How can a helical binder grip a surface where oily side chains lie among polar groups and stretches of loop backbone? Burying nonpolar atoms is favorable, but polar atoms stripped of water need new partners. This is the problem posed by a site on ATP synthase subunit delta from Ferrovum.

Target sequence: MAEITTIARPYAEALFRRAQETGKAAQWSEHLAWLTSLVENEQFAGVISDPRLTREQLVQFILGLSGTPLDSEAQNLLIILAENHRLGALPAIARQYEGLRHEHEGILDAQITSAYPLNEGQVQQLMSRLEKRLGKEVRVHVVVDSALLGGISITIGDRVIDGSVRARLEQMAVALKH

Starting minibinder, 65 residues: SNEGLTPEEKEENRMMAEHLMRAAIIIIYQVYFKKKKPSDTDAETEAVIDRGLKNTAKYLVEIYG

Folding the sequences together gives this model.
């Protein structure tokens, strides 16, 4: 529903910002997946709508259902959502949180332009070095361009890491024109 | 707590606790088994279920007990 999606966005954005600050993005994905499964459960729908339960009692019931302890931040989220009658937004919050996480932790595409063909081992070595340098998983596309006078050019997004001899020759030409 | 309650109030609390515990059992098994094949059930999953059931029972005793 469009309204529930709009309500969910500020929660998802705040949670992701906090998860980044604390380094707990994976832990929050686990919390949100469990809470989503709970909220989407038909038996739980009967409990959440029961007028005999206060919002505090409902939160305590949810915490009891968890066989894996929820940390204090997850408990605080439940309290806030229950008090605002927004527990039903949890699936939308979770979906938007995962979208934000995917955008920030996604696979980087790298184009490697090489003067000569690279074997599988050379590609893996370059991939490993890029992944260590960038802190993200990297997917590599190799293009052979014999117009390079040697070396390798790597493009990630709009950045170029150019090790080609052509670039060095151009640099020398500029220096000689004094 | 049942302290100071009429017999009728004690019975209402017992009925509510039973209702919630029955719901919790169904919820816990549906949440944890629907996410895994029966062949994927392991000791860790069984421990998580057992803790959830025990935690819920303890809470209901504290509230309605």
């Amino acid at each position: 529903m469009a309204e529930i999606t709009t309500i969910a966005r500020p929660y998802a954005e705040a949670l992701f910002r906090r998860a980044q600050e604390t380094g707990k993005a994976a832990q929050w994905s686990e919390h949100l997946a469990w809470l989503t499964s709970l909220v989407e459960n038909e038996q739980f729908a009967g409990v959440i709508s029961d007028p005999r339960l206060t919002r505090e009692q409902l939160v305590q019931f949810i915490l009891g259902l968890s066989g894996t302890p929820l940390d204090s931040e997850a408990q605080n989220l439940l309290i806030i959502l229950a008090e605002n009658h927004r527990l039903g937004a949890l699936p939308a919050i979770a979906r938007q949180y995962e979208g934000l996480r995917h955008e920030h932790e996604g696979i980087l595409d790298a184009q490697i332009t090489s003067a000569y063909p690279l074997n599988e081992g050379q590609v893996q070595q370059l991939m490993s070095r890029l992944e260590k340098r960038l802190g993200k998983e990297v997917r590599v596309h190799v293009v052979v361009d014999s117009a390079l006078l040697g070396g390798i050019s790597i493009t990630i997004g709009d950045r170029v890491i150019d090790g080609s001899v052509r670039a060095r020759l151009e640099q020398m030409a500029v220096a000689l024109k004094h | 707590s049942n302290e100071g309650l009429t017999p009728e109030e004690k019975e209402e609390n017992r009925m509510m606790a039973e209702h919630l515990m029955r719901a919790a059992i169904i919820i816990i098994y549906q949440v944890y088994f629907k996410k895994k094949k029966p062949s994927d059930t392991d000791a860790e999953t069984e421990a998580v279920i057992d803790r959830g059931l025990k935690n819920t029972a303890k809470y209901l005793v504290e509230i309605y007990g």

Every structure and outcome here is a computed prediction, not a laboratory measurement. Each mutant alters the binder and is compared with the parent sequence, the best design up to that point.

Problem: Val31, in the binder's first helix, rests against target Ser37. Is lysine in place of Val31 harmful or helpful to the complex?

Solution: Very harmful, by prediction. No reliable binding arrangement emerges, perhaps because a long, charged side chain does not fit here.

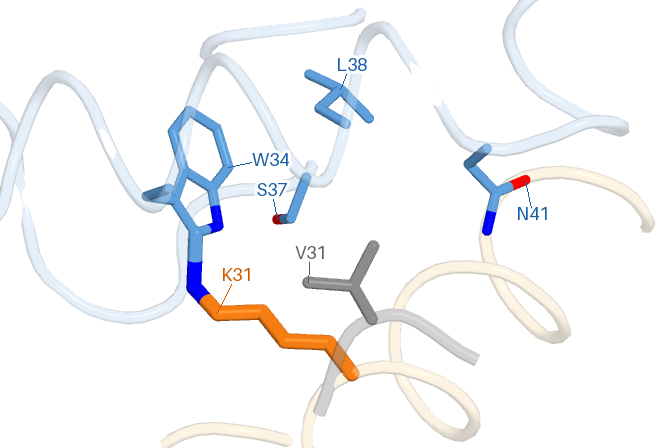
Lysine (orange, new) in place of Val31 (gray, old), with target Trp34, Ser37, Leu38 and Asn41 in blue. These views use one predicted model apiece and draw its polar contacts as dashes; the description keeps to bonds found in a majority of the models.

Problem: Leu20, in the first helix, contacts target Val47, Leu53 and Phe61. Does glutamate in place of Leu20 make a better or a worse binder?

Solution: A far worse predicted binder. The mutant cannot be placed with confidence; burying a charge in this oily patch is probably too costly.

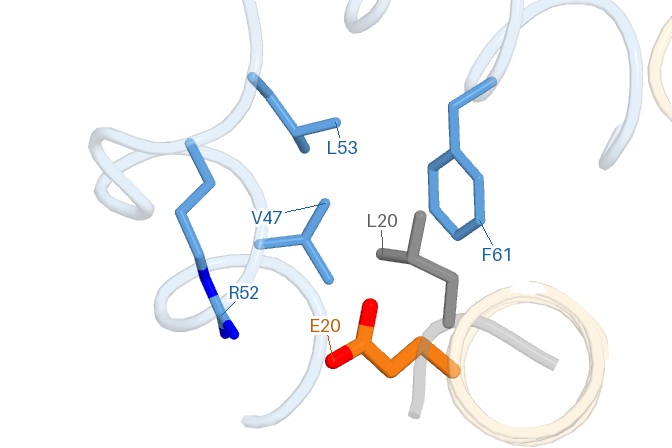
Glutamate in place of Leu20, overlaid on the parent pose, with target Val47, Leu53 and Phe61.

Problem: Does proline in place of Leu20 improve complementarity with that same nonpolar patch?

Solution: No, predicted binding worsens sharply. The placement is again uncertain. Proline lacks leucine's reach and a backbone amide hydrogen, so both packing and helix may suffer.

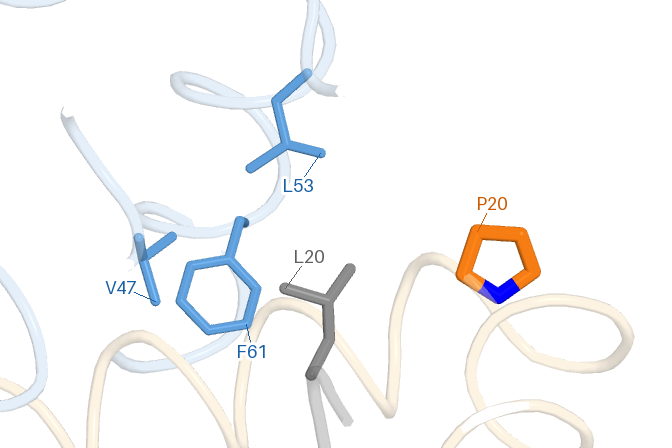
Proline in place of Leu20, overlaid on the parent pose, with target Val47, Leu53 and Phe61.

Problem: Ile63, in the second helix, only grazes target Gln57. Would methionine in place of Ile63 improve, impair or maintain binding?

Solution: It is predicted to improve binding. Methionine settles against target Gln57, probably because its longer, flexible chain spans the gap. Met63 joins the parent sequence.

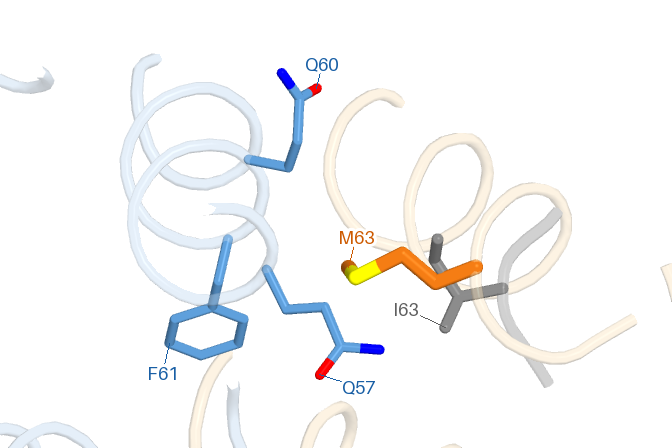
Methionine in place of Ile63, with target Gln57, Gln60 and Phe61.

Problem: Ile26, in the first helix, lies against target Gln43. Is valine in place of Ile26 harmful or helpful?

Solution: Neither; the prediction is roughly neutral. Valine keeps the contact, and binder Tyr32 gains a hydrogen bond to the backbone of target Gly67. Isoleucine's extra carbon seems dispensable, though the parent sequence retains it.

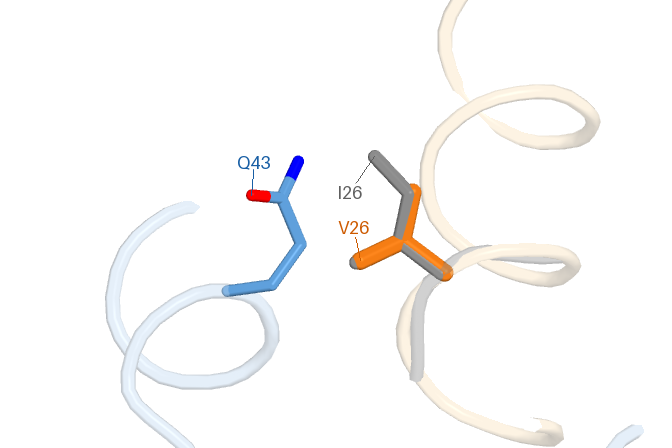
Valine in place of Ile26, with target Gln43.

Problem: Leu20 spans target Val47, Leu53 and Phe61. Does valine in place of Leu20 make a better or a worse binder?

Solution: A much worse binder, as modelled. Valine reaches only Phe61, which binder Ala24 no longer touches. Binder Tyr32 gains its bond to target Gly67, but this apparently cannot repay the lost packing.

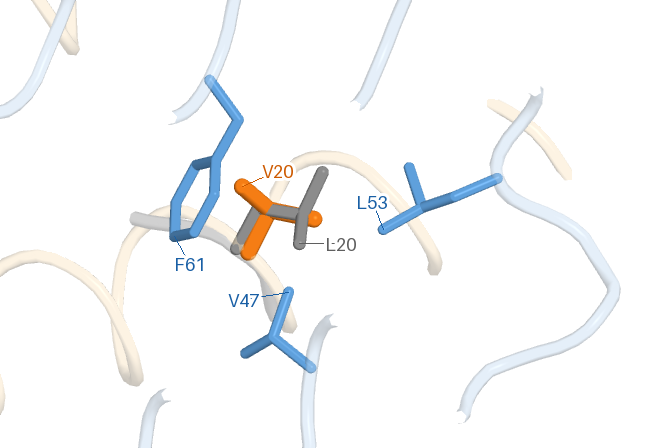
Valine in place of Leu20, with target Val47, Leu53 and Phe61.

Problem: Does isoleucine in place of Leu20 improve the fit against those same target residues?

Solution: No, computed binding worsens greatly. Contacts change just as with valine. Since isoleucine matches leucine in size, shape is the likely cause: branching next to the backbone seems to leave part of the patch uncovered.

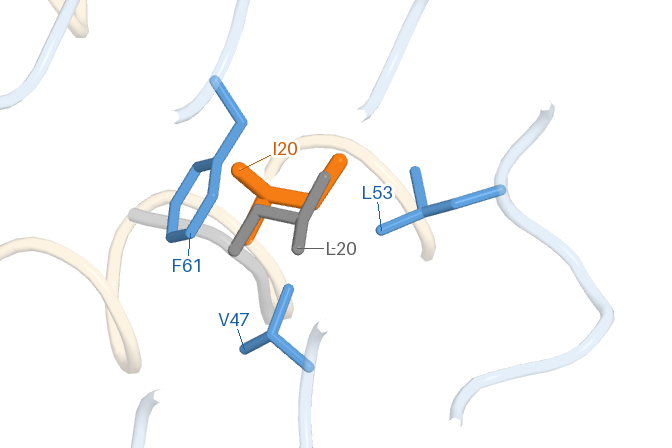
Isoleucine in place of Leu20, with target Val47, Leu53 and Phe61.

Problem: Ile28, in the first helix, touches target Leu65. Would tyrosine in place of Ile28 improve, impair or maintain binding?

Solution: It is expected to impair binding severely. Tyrosine keeps that contact and hydrogen-bonds to the backbone of target Leu65 and Gly67, but binder Val48 and Arg51 lose their hold on Gly67. The ring may push the second helix off this loop.

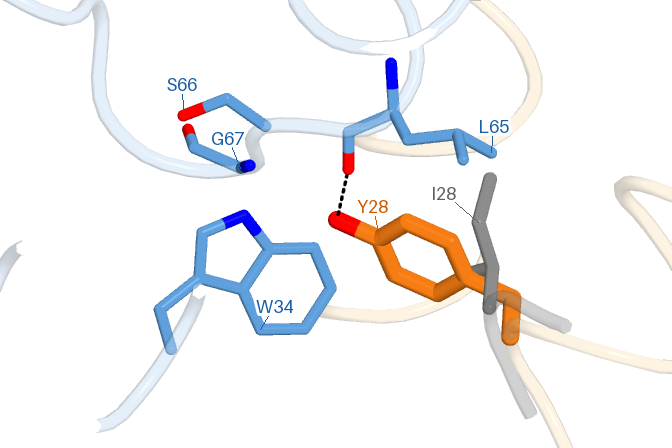
Tyrosine in place of Ile28, with target Trp34, Leu65, Ser66 and Gly67.

Problem: Thr56, in the second helix, hydrogen-bonds to the backbone of target Gly64 and Leu65. Is serine in place of Thr56 harmful or helpful?

Solution: Neither, by prediction, and Thr56 stays. Serine loses the bond to Leu65 but preserves the bonding to Gly64, suggesting that a small side chain with a hydroxyl suffices.

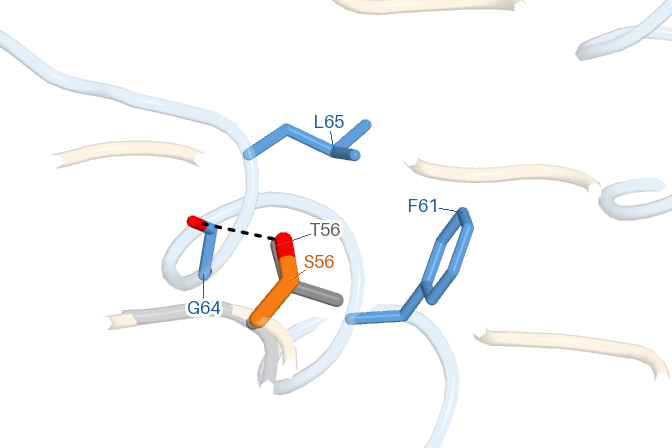
Serine in place of Thr56, with target Phe61, Gly64 and Leu65.

Problem: Met16, in the first helix, leans on target loop residues Arg52 and Leu53. Does glutamate in place of Met16 make a better or a worse binder?

Solution: A far worse predicted binder, with no dependable bound arrangement. Glutamate could in principle pair with arginine, but methionine's nonpolar contact probably matters more.

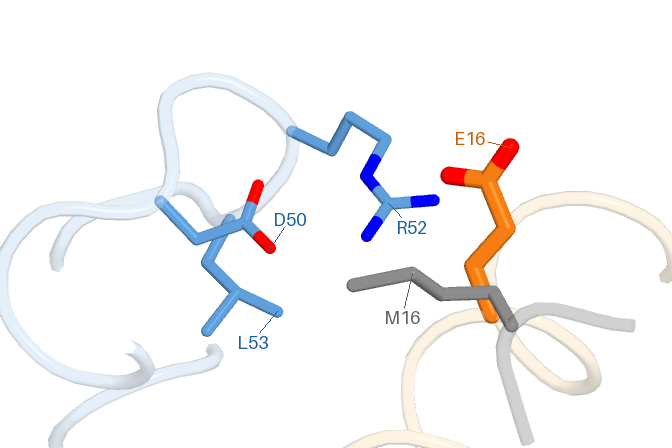
Glutamate in place of Met16, with target Asp50, Arg52 and Leu53.

Problem: Tyr32, in the first helix, lies against target Trp34 and hydrogen-bonds to it. Does arginine in place of Tyr32 improve complementarity?

Solution: No, modelled binding is about unchanged, and Tyr32 stays. Arginine finds no lasting partner, while binder Val31 gains contact with target Asn41. Tyrosine's contacts seem either modest in value or replaceable.

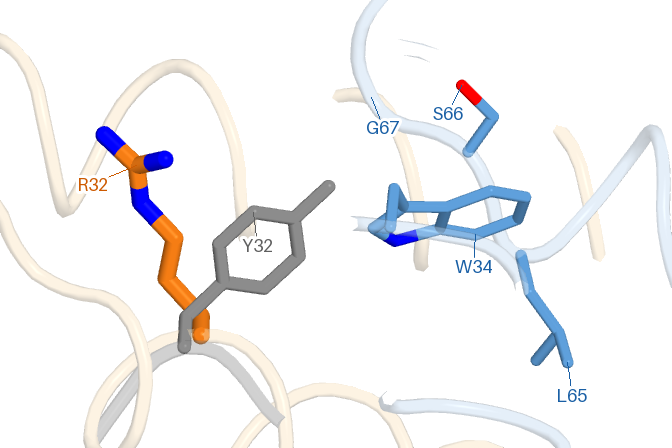
Arginine in place of Tyr32, with target Trp34, Leu65, Ser66 and Gly67.

Problem: Tyr64, in the second helix, only brushes target Leu53 and Gln57. Would histidine in place of Tyr64 improve, impair or maintain binding?

Solution: It is predicted to impair binding greatly. Histidine makes no consistent contact with the target, but so small a change in contacts does not explain the loss.

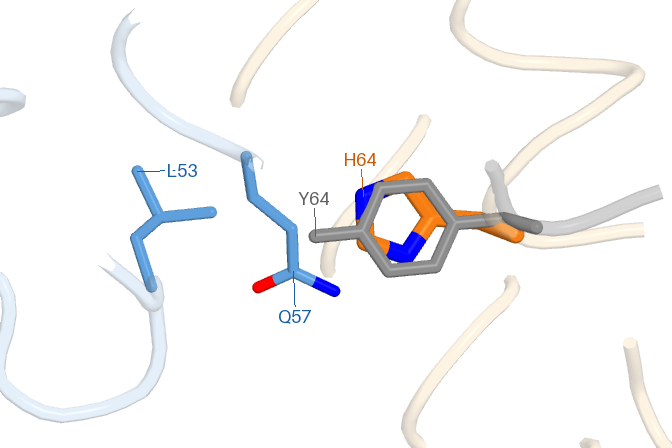
Histidine in place of Tyr64, with target Leu53 and Gln57.

Problem: Val31 presses against target Ser37. Is asparagine in place of Val31 harmful or helpful?

Solution: Harmful, as computed. Asparagine hydrogen-bonds to Ser37, but binder Tyr32 loses its contacts with target Trp34. As the Arg32 mutant tolerates that loss, the likelier cause is giving up valine's nonpolar packing.

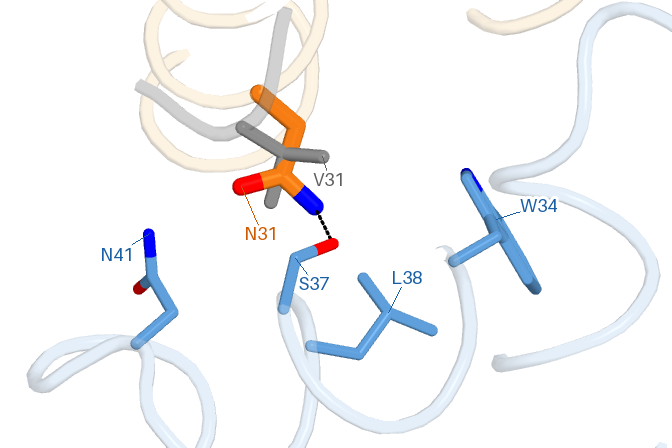
Asparagine in place of Val31, with target Trp34, Ser37, Leu38 and Asn41.

Problem: Lys35, in the first helix, scarcely meets target Ser37 in the current complex. Does methionine in place of Lys35 make a better or a worse binder?

Solution: A far better predicted binder. Methionine lies across target Ala33, Trp34 and Ser37, and binder Tyr32 gains a hydrogen bond to the backbone of target Gly67. An uncharged chain can probably cover this surface without the cost of drawing lysine's charge out of water. Met35 joins the parent sequence.

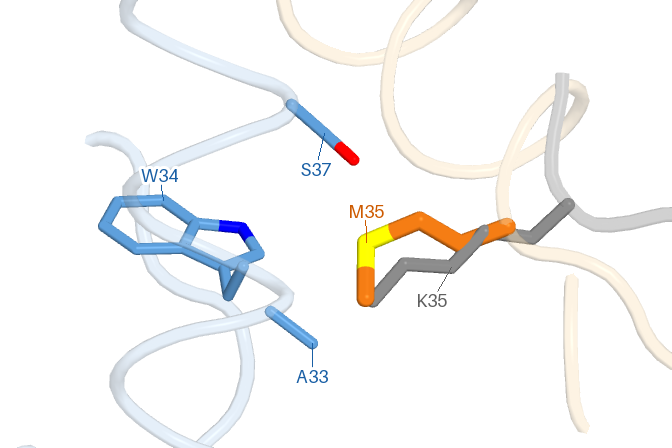
Methionine in place of Lys35, with target Ala33, Trp34 and Ser37.

Problem: Met35 now covers target Ala33, Trp34 and Ser37. Does phenylalanine in place of Met35 improve complementarity?

Solution: No, predicted binding worsens. The ring keeps Ala33 and Trp34 but misses Ser37, although binder Thr56 gains a bond to the backbone of target Leu65. A rigid ring may follow this surface less closely.

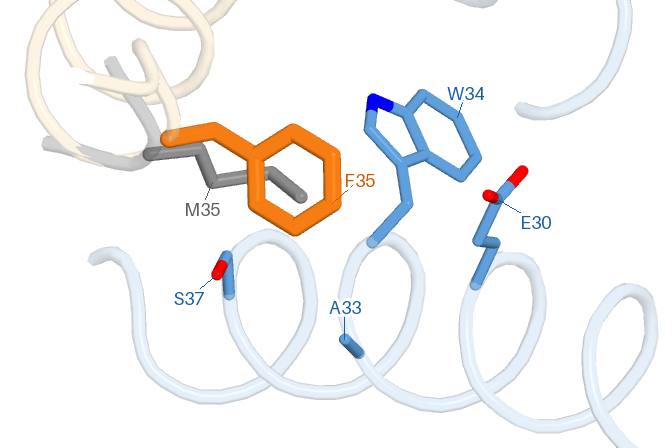
Phenylalanine in place of Met35, with target Glu30, Ala33, Trp34 and Ser37.

Problem: Ile28 sits against target Leu65. Would valine in place of Ile28 improve, impair or maintain binding?

Solution: It is expected to maintain binding, and Ile28 stays. Valine still touches Leu65. Binder Val31 gains contact with target Asn41, and binder Thr56 with target Phe61 and Leu65, while binder Arg51 loses its packing against target Gly67. A compact nonpolar residue seems sufficient.

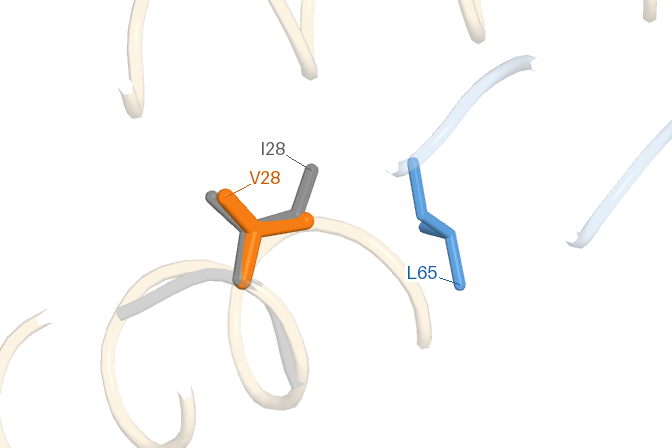
Valine in place of Ile28, with target Leu65.

Problem: Thr56 hydrogen-bonds to the backbone of target Gly64 through both side chain and backbone. Is phenylalanine in place of Thr56 harmful or helpful?

Solution: Very harmful, as modelled. The ring contacts target Phe61, Gly64 and Leu65, but the side-chain hydrogen bond disappears. Binder Met16, Leu20 and Ala24 also lose target Leu53, Val47 and Phe61, respectively, suggesting that the added bulk levers the first helix away.

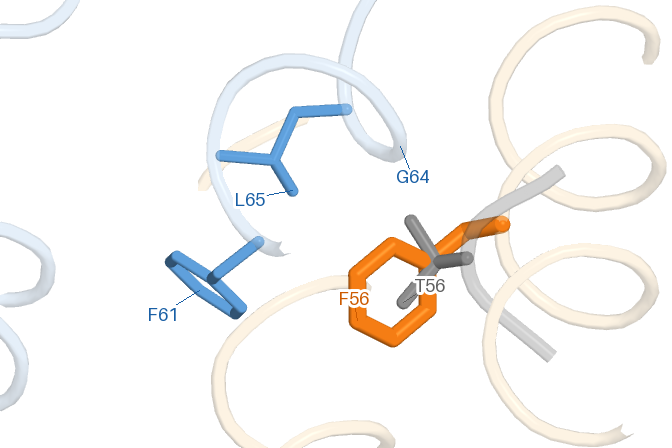
Phenylalanine in place of Thr56, with target Phe61, Gly64 and Leu65.

The best design overall carries methionine in place of both Lys35 and Ile63. It is predicted to bind far better than the start, with a confidently modelled interface.

Final sequence: SNEGLTPEEKEENRMMAEHLMRAAIIIIYQVYFKMKKPSDTDAETEAVIDRGLKNTAKYLVEMYG

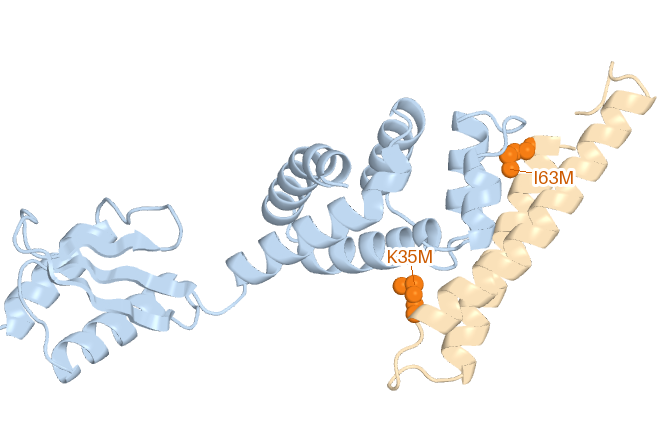
The final complex, with the target pale blue, the binder pale orange and side chains that differ from the start as orange spheres.

Against this target, the predictions favor a largely nonpolar face on the binder's first helix. Met16 covers target Arg52 and Leu53, while Leu20, which tolerates none of the replacements tried, joins binder Ala24 and Ile27 around target Phe61. Binder positions 26 and 28 accept isoleucine or valine, and position 31 prefers valine to the polar alternatives tested. Flexible methionines suit position 35, against target Ala33, Trp34 and Ser37, and position 63, against target Gln57. The second helix also does best with a small hydroxyl-bearing residue at 56, bonded to the backbone of target Gly64, and with binder Tyr64 retained.

The predictions disfavor the charges tried at binder positions 16, 20 and 31, proline or branching next to the backbone at 20, and aromatic rings at 28, 56 and, less severely, 35. New contacts appear to be a poor trade when they displace the packing already in place.